Substitutions in an antibody Fv modelled against acyl carrier protein 3

The starting design is an antibody Fv that sits across a largely helical face of acyl carrier protein 3 from Ralstonia nicotianae. The structures and binding effects described here are all computed predictions, not measurements.

Target: MSNPTVLDQIRHIIAQALDKPVETIHAEQSFRRDLGADSLDSVEIVMAIEDQFAVEFDEDSTAAVDTVQDLVTYIEAALASRGAQTA

Starting design: VH: QVQLVQSGGGLVQPGGSLRVSCAASGFTFTNYEMDWVRQAPGKGFEWVGRSNNFIKNFTTEYAASVRGRFTISRHTSEDLLYLELNTVKTEDTAVYFCARLGYTNETPFITTYYLDIWGQGTMVTVSS VL: DIQMTQSPSSVSASVGDRVIITCRASQGIDDELAWYQQKPGRAPRLLIYDASKLQSGVPSRFSGRGSGTEFTLTINSLQPEDFATYYCQQTDESYATFGGGTKVEIK

This is the structural model for those sequences.
Amino acid sequence: MSNPTVLDQIRHIIAQALDKPVETIHAEQSFRRDLGADSLDSVEIVMAIEDQFAVEFDEDSTAAVDTVQDLVTYIEAALASRGAQTA
Amino acid sequence: QVQLVQSGGGLVQPGGSLRVSCAASGFTFTNYEMDWVRQAPGKGFEWVGRSNNFIKNFTTEYAASVRGRFTISRHTSEDLLYLELNTVKTEDTAVYFCARLGYTNETPFITTYYLDIWGQGTMVTVSS
Amino acid sequence: DIQMTQSPSSVSASVGDRVIITCRASQGIDDELAWYQQKPGRAPRLLIYDASKLQSGVPSRFSGRGSGTEFTLTINSLQPEDFATYYCQQTDESYATFGGGTKVEIK
């Protein structure tokens, strides 16, 4: 596969931050309830995503995210918006 | 400034219908989950339901006591939250509050369900 | 559902007193607890979230402690504006469950 999906890239970031096998990270999982992420984990994940995707989270945008899929949806929307601006 | 301003309410007969409105200002309305909570006269609080944020496409959740009778919706371009009470019963008599789920940037993605901003409340009285 | 038990149901106190209010959860909720103040005819005001974190604009005489199933709200040196009813809420599950309230009255 020549280009990993946003989901695949996010799953790898999460797996590394939480020290879990990537195959155990699924879209429907909540960061707190299912993945057991704490505040240090979540900050690490945010920083890695901002670096990987060249996006910037603000207070309101992180309020919108509970699950892995929520994060994927947010990032996909941000990337689509940036692509439209450069076209 | 962040605030929630409510309107609507009043007297309704059992089996009737009524709408309560909540106007948001000072924050990005569509990013926040929004709750309805009620307080019967002289009593404590009961959660009524939630409108989820734009990522979940504003899907809704309801307490069992109101499921199938109440509807939560938004007018997102006007920053309005609605609660429609249908097939009302006398036990629905309460002050209805809209409230915003809180967030702190110290713990991104760590979902918690505290209510940091409350509307002033709207009295709904169900009486024959 | 997680049930919240709050005690006492009321307390009579004087200005300057230290008031302690207790909240118990029917199961472990880590630090997922909020405290609210409500005056008659008014909306509640958030005081404490995550068991011990003070909401912006809340006086430092309010403090919260606890984790797991047992939590306390302390009002250090009660002021005239603190006569109100106080509620705890579990914030662990998406459905909100509130304690029955503690009315703080003038002695």

Numbering runs sequentially along each chain. Antibody residues are marked VH or VL, and unmarked residues belong to the target. CDR-H3 reaches between the target's helices, setting VH Phe109 among Phe31, Ile45, Val46, Phe57, Thr62, Val65 and Leu71. CDR-H1 meets Asp60, CDR-H2 lies against the helix bearing Asp70 and Tyr74, and VL Asp92 pairs with Arg32. Each variant is built on and compared with the template, the best design so far.

The first variant, VH Tyr113→Ala, removes a ring that only grazes Arg33. Predicted binding is essentially unchanged, and the template stays. The alanine makes no lasting contact, so the ring probably contributes little in this pose.

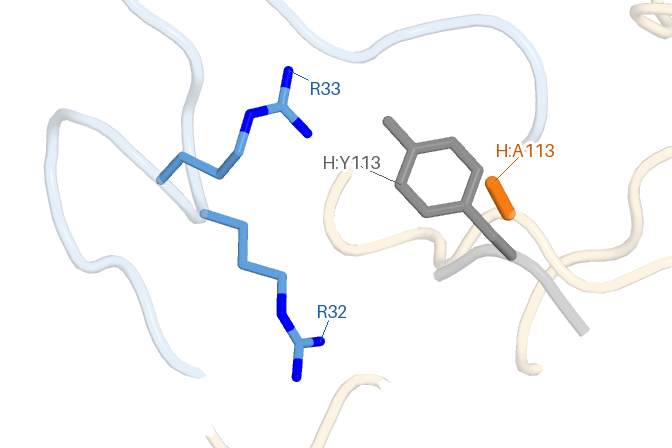
VH Tyr113→Ala near Arg32 and Arg33, with the old side chain in gray, the new one in orange and target residues in blue. Throughout, dashed lines are the polar contacts of just the one model drawn; some don't hold up in repeat predictions, and the text doesn't count them.

Next come VH Asn31→Trp, VH Tyr32→Phe and VH Ile55→His. The asparagine and tyrosine hydrogen-bond to Asp60, while the isoleucine rests on Asp70, Thr73 and Tyr74. Predicted binding is reduced, and the complex cannot be modelled with confidence. Losing the polar groups facing Asp60 may matter, but so may the histidine.

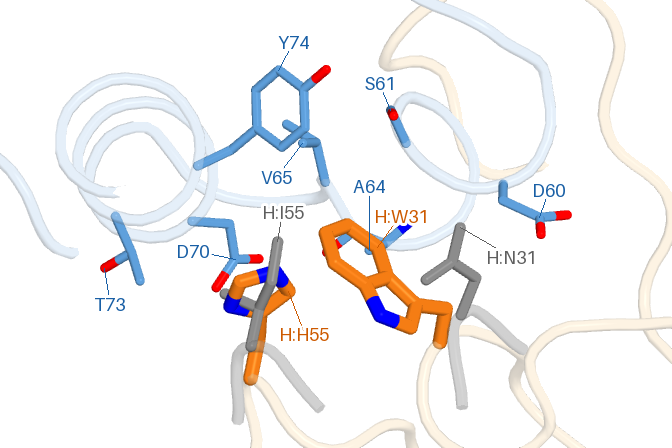
VH Ile55→His and VH Asn31→Trp, with Asp60, Ala64, Asp70 and Tyr74.

VH Lys56→Ala takes away the side chain that forms a salt bridge with Asp70. This reduces predicted binding and leaves no reliable pose. Since nothing else is substituted, the charge pair probably helps hold CDR-H2 in place.

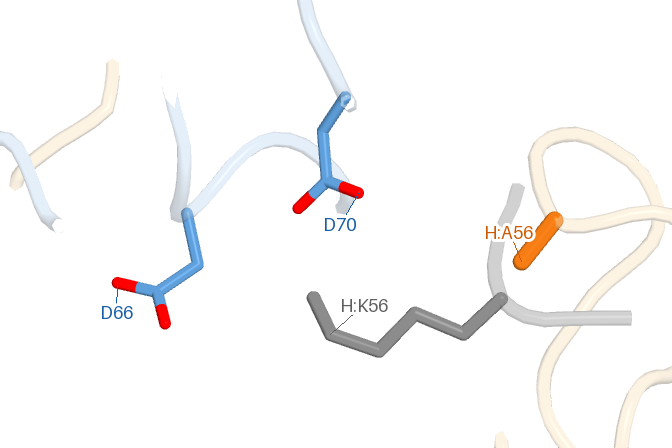
VH Lys56→Ala beside Asp66 and Asp70.

VH Ile55→Tyr, VH Phe109→Leu and VH Ile110→Arg alter, respectively, the contact with the Tyr74 helix, the ring in the hydrophobic pocket, and the packing on Arg32, Ala37 and Ser42. Predicted binding is reduced, with the Fv's placement uncertain. An arginine next to Arg32 could be repelled, though the substitutions cannot be separated.

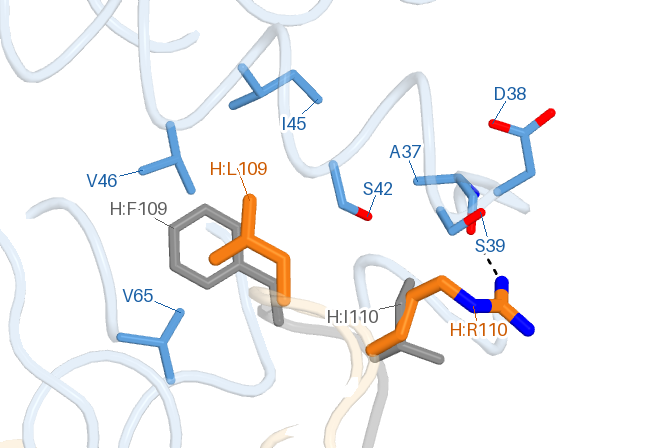
VH Phe109→Leu and VH Ile110→Arg, with Ala37, Ser42, Ile45 and Val46.

Another variant combines VH Asn31→Arg, facing Asp60, and VH Ile55→His, facing Tyr74, with VH Pro108→Met. The proline lies on Ser42, Val43 and Val46, its backbone hydrogen-bonded to Ser42. The result is reduced predicted binding and no dependable model. Replacing the proline might loosen the loop, but the other substitutions are also suspects.

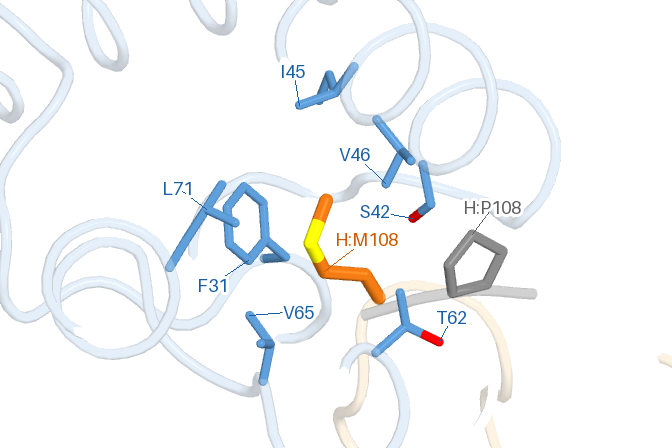
VH Pro108→Met, with Ser42, Ile45, Val46 and Thr62.

VH Ile55→Leu swaps the residue lying on Asp70, Thr73 and Tyr74 for its isomer. Predicted binding is greatly improved, and this becomes the template. The leucine keeps those contacts and also reaches Ala64 and Val65, while VH Asn31 shifts its packing from Asp60 to Ala64. Branching one carbon farther from the backbone seems to fit the same hydrophobic bulk better to this surface.

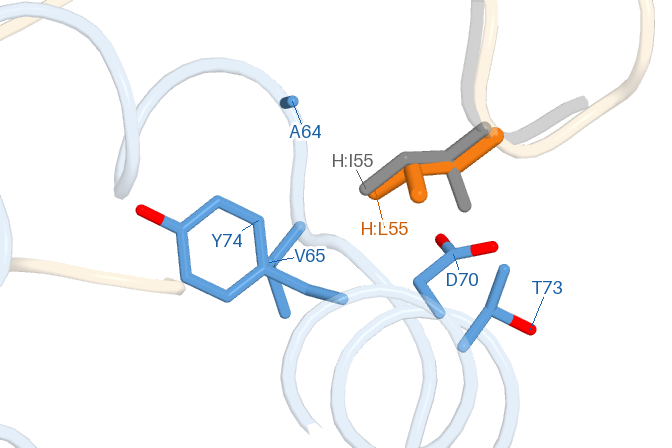
VH Ile55→Leu among Ala64, Val65, Asp70, Thr73 and Tyr74.

VH Asn31→Ile is then joined by VL Glu32→Leu and VL Thr91→Glu. The asparagine bonds to the Asp60 backbone and touches Ala64, the glutamate forms a salt bridge with Arg32, and the threonine just brushes that arginine. Predicted binding is improved, and all three are carried forward. VH Ile31 packs on Asp60, VL Leu32 packs on Arg32, and VL Glu91 makes a backbone hydrogen bond with Arg33. VH Asn105 gains a hydrogen bond to Glu59 as VH Tyr32 loses its bond to Asp60. The benefit may lie in this wider resettling, and no single substitution can be credited.

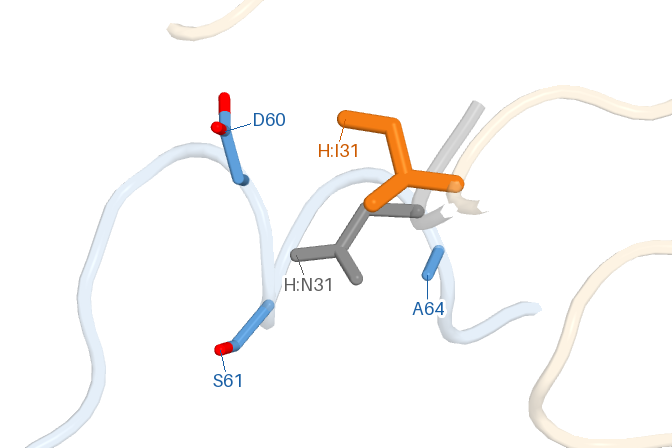
VH Asn31→Ile beside Asp60, Ser61 and Ala64.

VH Phe109→Leu, now alone, replaces the ring in the hydrophobic pocket. Predicted binding is reduced. The leucine still touches Phe31, Ile45, Val46 and Val65 but falls short of Phe57, Thr62 and Leu71, and hydrogen bonds to Glu59 and Asp66 disappear elsewhere. It is probably too small to fill the pocket.

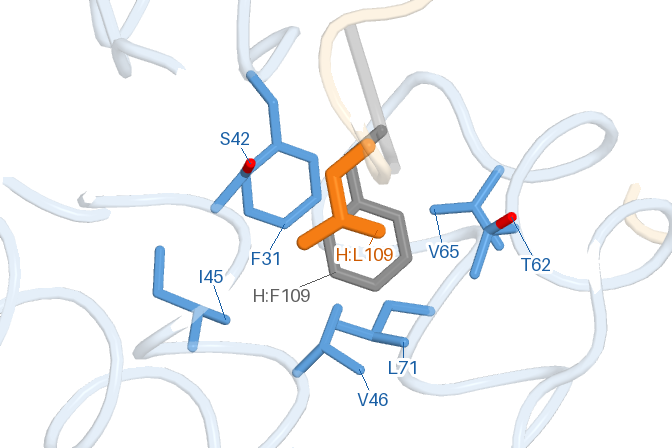
VH Phe109→Leu among Phe31, Ile45, Val46, Thr62, Val65 and Leu71.

VH Phe54→Lys puts a charge in place of a ring that, in this template, rests on Ala64. Predicted binding is sharply reduced, and no convincing pose emerges. So modest a contact hardly explains this, though the ring may also support the shape of CDR-H2.

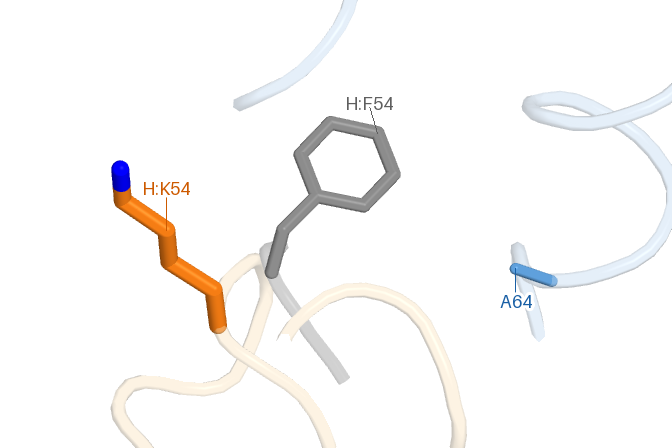
VH Phe54→Lys next to Ala64.

Within CDR-H3, VH Thr107→Glu, VH Phe109→Leu and VH Ile110→Leu change the residues that meet Ser39, the pocket, and the patch of Arg32, Ala37, Asp38 and Ser42. Here predicted binding is reduced. VH Glu107 and VH Leu110 keep their predecessors' contacts, but VH Leu109 misses Phe57 and Thr62, and VH Thr111 lets go of Arg32 and Asp66. The underfilled pocket is the likeliest cause, given its effect alone.

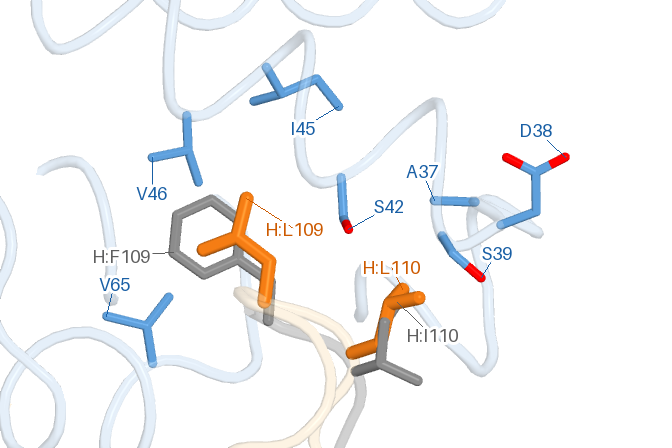
VH Phe109→Leu and VH Ile110→Leu, with Ala37, Asp38, Ser42, Ile45 and Val46.

VH Asn53→Leu, VH Lys56→Tyr and VH Tyr103→Val replace residues that bond to the Ala64 backbone, Asp70 and Asp60, respectively. Predicted binding is much reduced, with no trustworthy pose. None of the new side chains can reproduce the old polar link, and losing the lysine was already costly by itself.

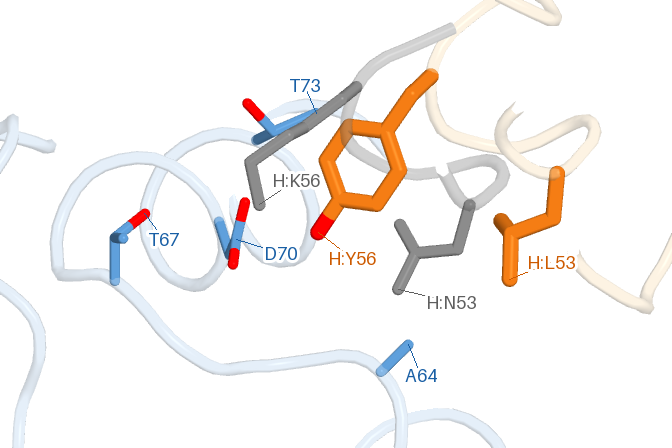
VH Lys56→Tyr and VH Asn53→Leu, with Ala64, Thr67, Asp70 and Thr73.

The next variant carries VH Phe54→Glu, VH Asn105→Arg and VH Tyr113→Phe. The phenylalanine covers Ala64, the asparagine bonds to Glu59, and the tyrosine now lies on Arg33 and hydrogen-bonds to Ser30 and Asp66. Predicted binding is strongly reduced, and the pose is unresolved. A charge at VH position 54 may again be responsible, with the lost hydroxyl possibly adding to the cost.

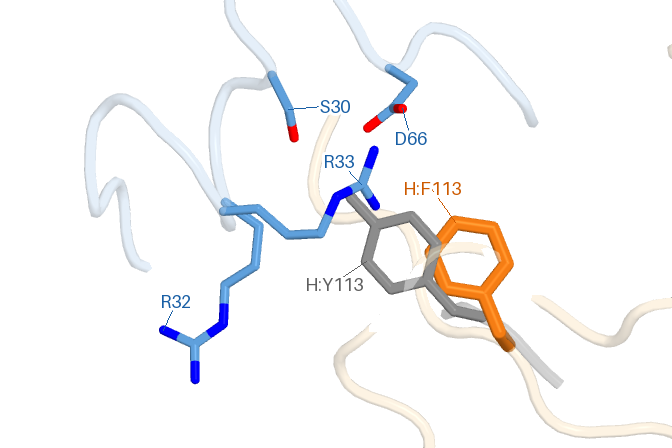
VH Tyr113→Phe, with Ser30, Arg32, Arg33 and Asp66.

VH Asn105→Pro, VH Phe109→Leu and VL Asp92→Arg change the hydrogen-bond partner of Glu59, the pocket ring, and a residue now linked to Arg33 by a backbone hydrogen bond. Together they reduce predicted binding. The proline touches Glu59 without bonding, the leucine again leaves part of the pocket untouched, and the arginine brings its positive charge close to Arg33. The leucine alone could account for the decline.

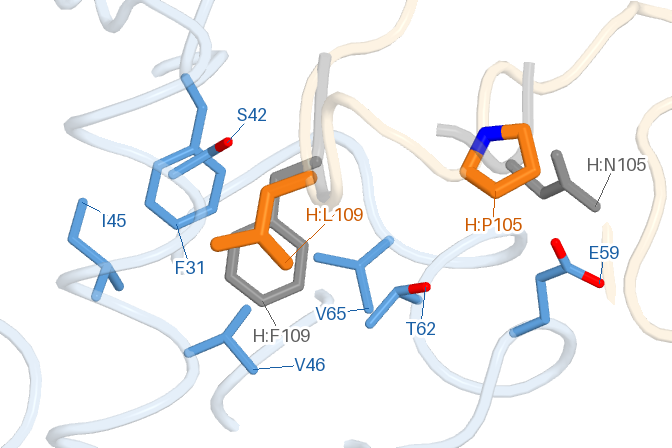
VH Phe109→Leu and VH Asn105→Pro, with Phe31, Ile45, Val46 and Glu59.

VH Phe54→Leu, VH Pro108→Leu and VL Asp31→Trp replace the ring on Ala64, the proline on Ser42, Val46 and Thr62, and an aspartate paired with Arg32. Predicted binding is markedly reduced, and the Fv finds no clear position. The missing ring, a looser loop or the lost salt bridge could each contribute.

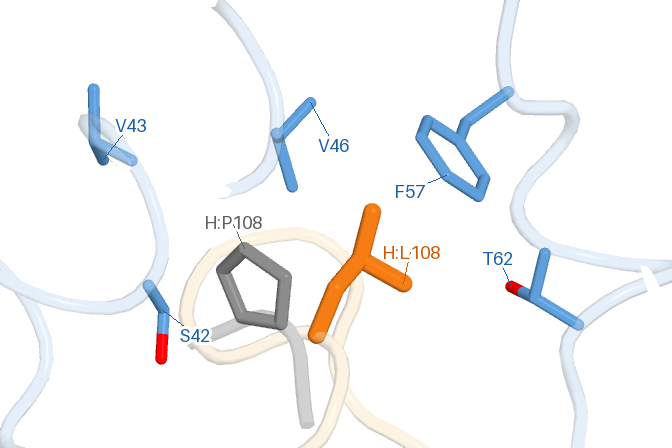
VH Pro108→Leu, with Ser42, Val43, Val46 and Thr62.

VH Leu55→Arg comes with VH Tyr113→Phe and VL Asp50→Glu. The leucine spans the surface from Ala64 to Tyr74, the tyrosine bonds to Ser30 and Asp66, and the aspartate pairs with Arg32. Predicted binding is greatly reduced, without a credible pose. A long, charged side chain plausibly fits poorly where leucine fits well, although it is not tested alone.

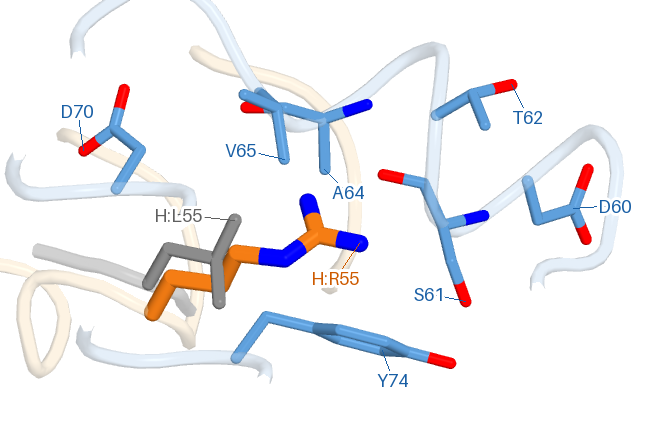
VH Leu55→Arg, with the variant laid onto the earlier design's pose, near Ala64, Val65, Asp70 and Tyr74.

VH Ile110→Leu returns, this time with VH Thr111→Ala and VL Asp92→Lys. The isoleucine packs on Arg32, Ala37, Asp38 and Ser42, the threonine bonds to Arg32 and Asp66, and the aspartate has its backbone bond with Arg33. Predicted binding is improved, making this the template. VH Leu110 and VL Lys92 keep the earlier contacts. VH Ala111 gives up the hydrogen bond to Asp66 but makes backbone hydrogen bonds with both Arg32 and Arg33, and the backbone of VH Phe109 now bonds to that of Thr62. The loop may seat more closely, though the credit belongs to the set.

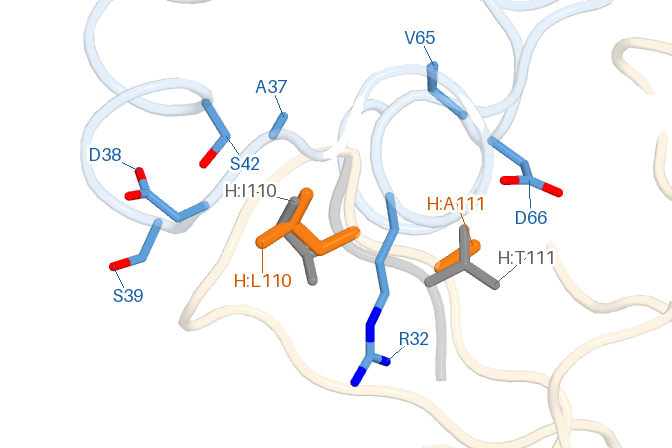
VH Ile110→Leu and VH Thr111→Ala, with Arg32, Ala37, Asp38, Ser42 and Asp66.

VH Asn53→Trp replaces a small side chain hydrogen-bonded to the Ala64 backbone. Predicted binding is severely reduced. The tryptophan packs on Asp60, Ser61 and Ala64, but the hydrogen bond is gone and VH Leu55 loses Ala64, Val65 and Asp70. The bulky ring apparently gains its contacts by prying a more valuable neighbour away.

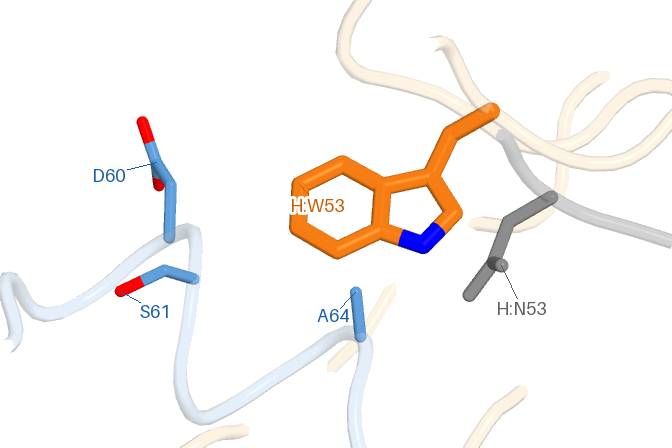
VH Asn53→Trp against Asp60, Ser61 and Ala64.

VH Leu55→Phe, VH Leu110→Pro and VH Tyr113→Gln alter the packing between Ala64 and Tyr74, the contact with the Ala37 patch, and the ring on Arg33 and Asp66. Predicted binding is reduced by a wide margin, and the pose is uncertain. Phenylalanine may be too bulky and proline may distort CDR-H3, but neither is isolated.

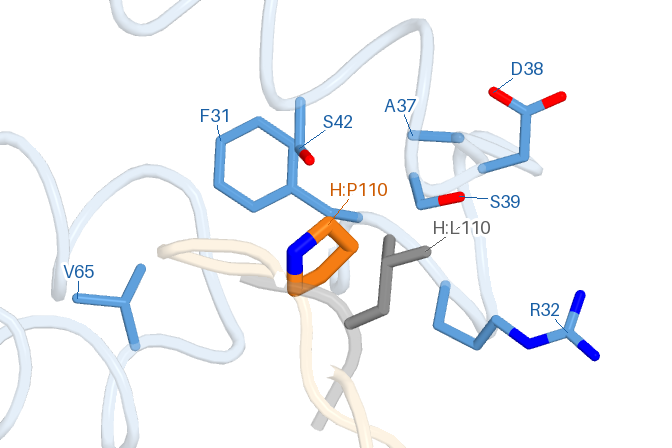
VH Leu110→Pro, with Arg32, Ala37, Asp38 and Ser42.

The best design overall carries VH Asn31→Ile, VH Ile55→Leu, VH Ile110→Leu and VH Thr111→Ala, together with VL Glu32→Leu, VL Thr91→Glu and VL Asp92→Lys. Its interface is modelled confidently, and its predicted binding is greatly improved over the start.

Final design: VH: QVQLVQSGGGLVQPGGSLRVSCAASGFTFTIYEMDWVRQAPGKGFEWVGRSNNFLKNFTTEYAASVRGRFTISRHTSEDLLYLELNTVKTEDTAVYFCARLGYTNETPFLATYYLDIWGQGTMVTVSS VL: DIQMTQSPSSVSASVGDRVIITCRASQGIDDLLAWYQQKPGRAPRLLIYDASKLQSGVPSRFSGRGSGTEFTLTINSLQPEDFATYYCQQEKESYATFGGGTKVEIK

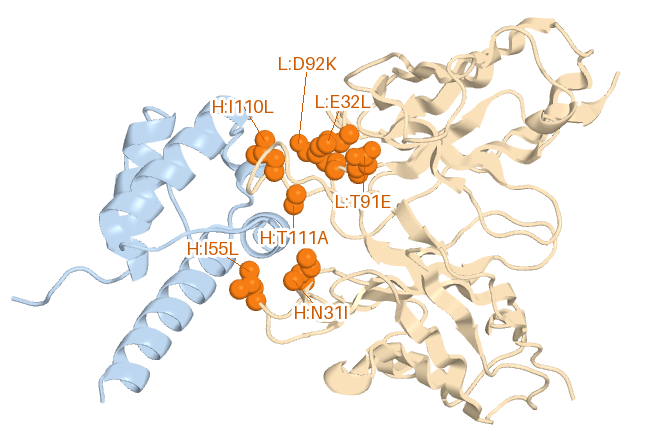
The whole final complex, with the target in pale blue, the Fv in pale orange and side chains that differ from the start as orange spheres.

Against this target, the predictions favor a large aromatic side chain at VH position 109, filling the pocket from Phe31 to Leu71, where leucine appears too small. In CDR-H2 they favor a small hydrogen-bonding residue such as VH Asn53 at the Ala64 backbone, VH Phe54 over Ala64, VH Leu55 between Ala64 and Tyr74, and the positive charge of VH Lys56 opposite Asp70. Evidence from combined substitutions, which is weaker, supports VH Pro108 by Ser42, an aliphatic residue at VH position 110, and a small VH Ala111. Around Arg32 and Arg33, the preferred arrangement uses backbone hydrogen bonds and a salt bridge from VL Asp50. The predictions argue against bulk at VH position 53, charge at VH position 54 and loss of the lysine at VH position 56, and more tentatively against rings or arginine at VH position 55.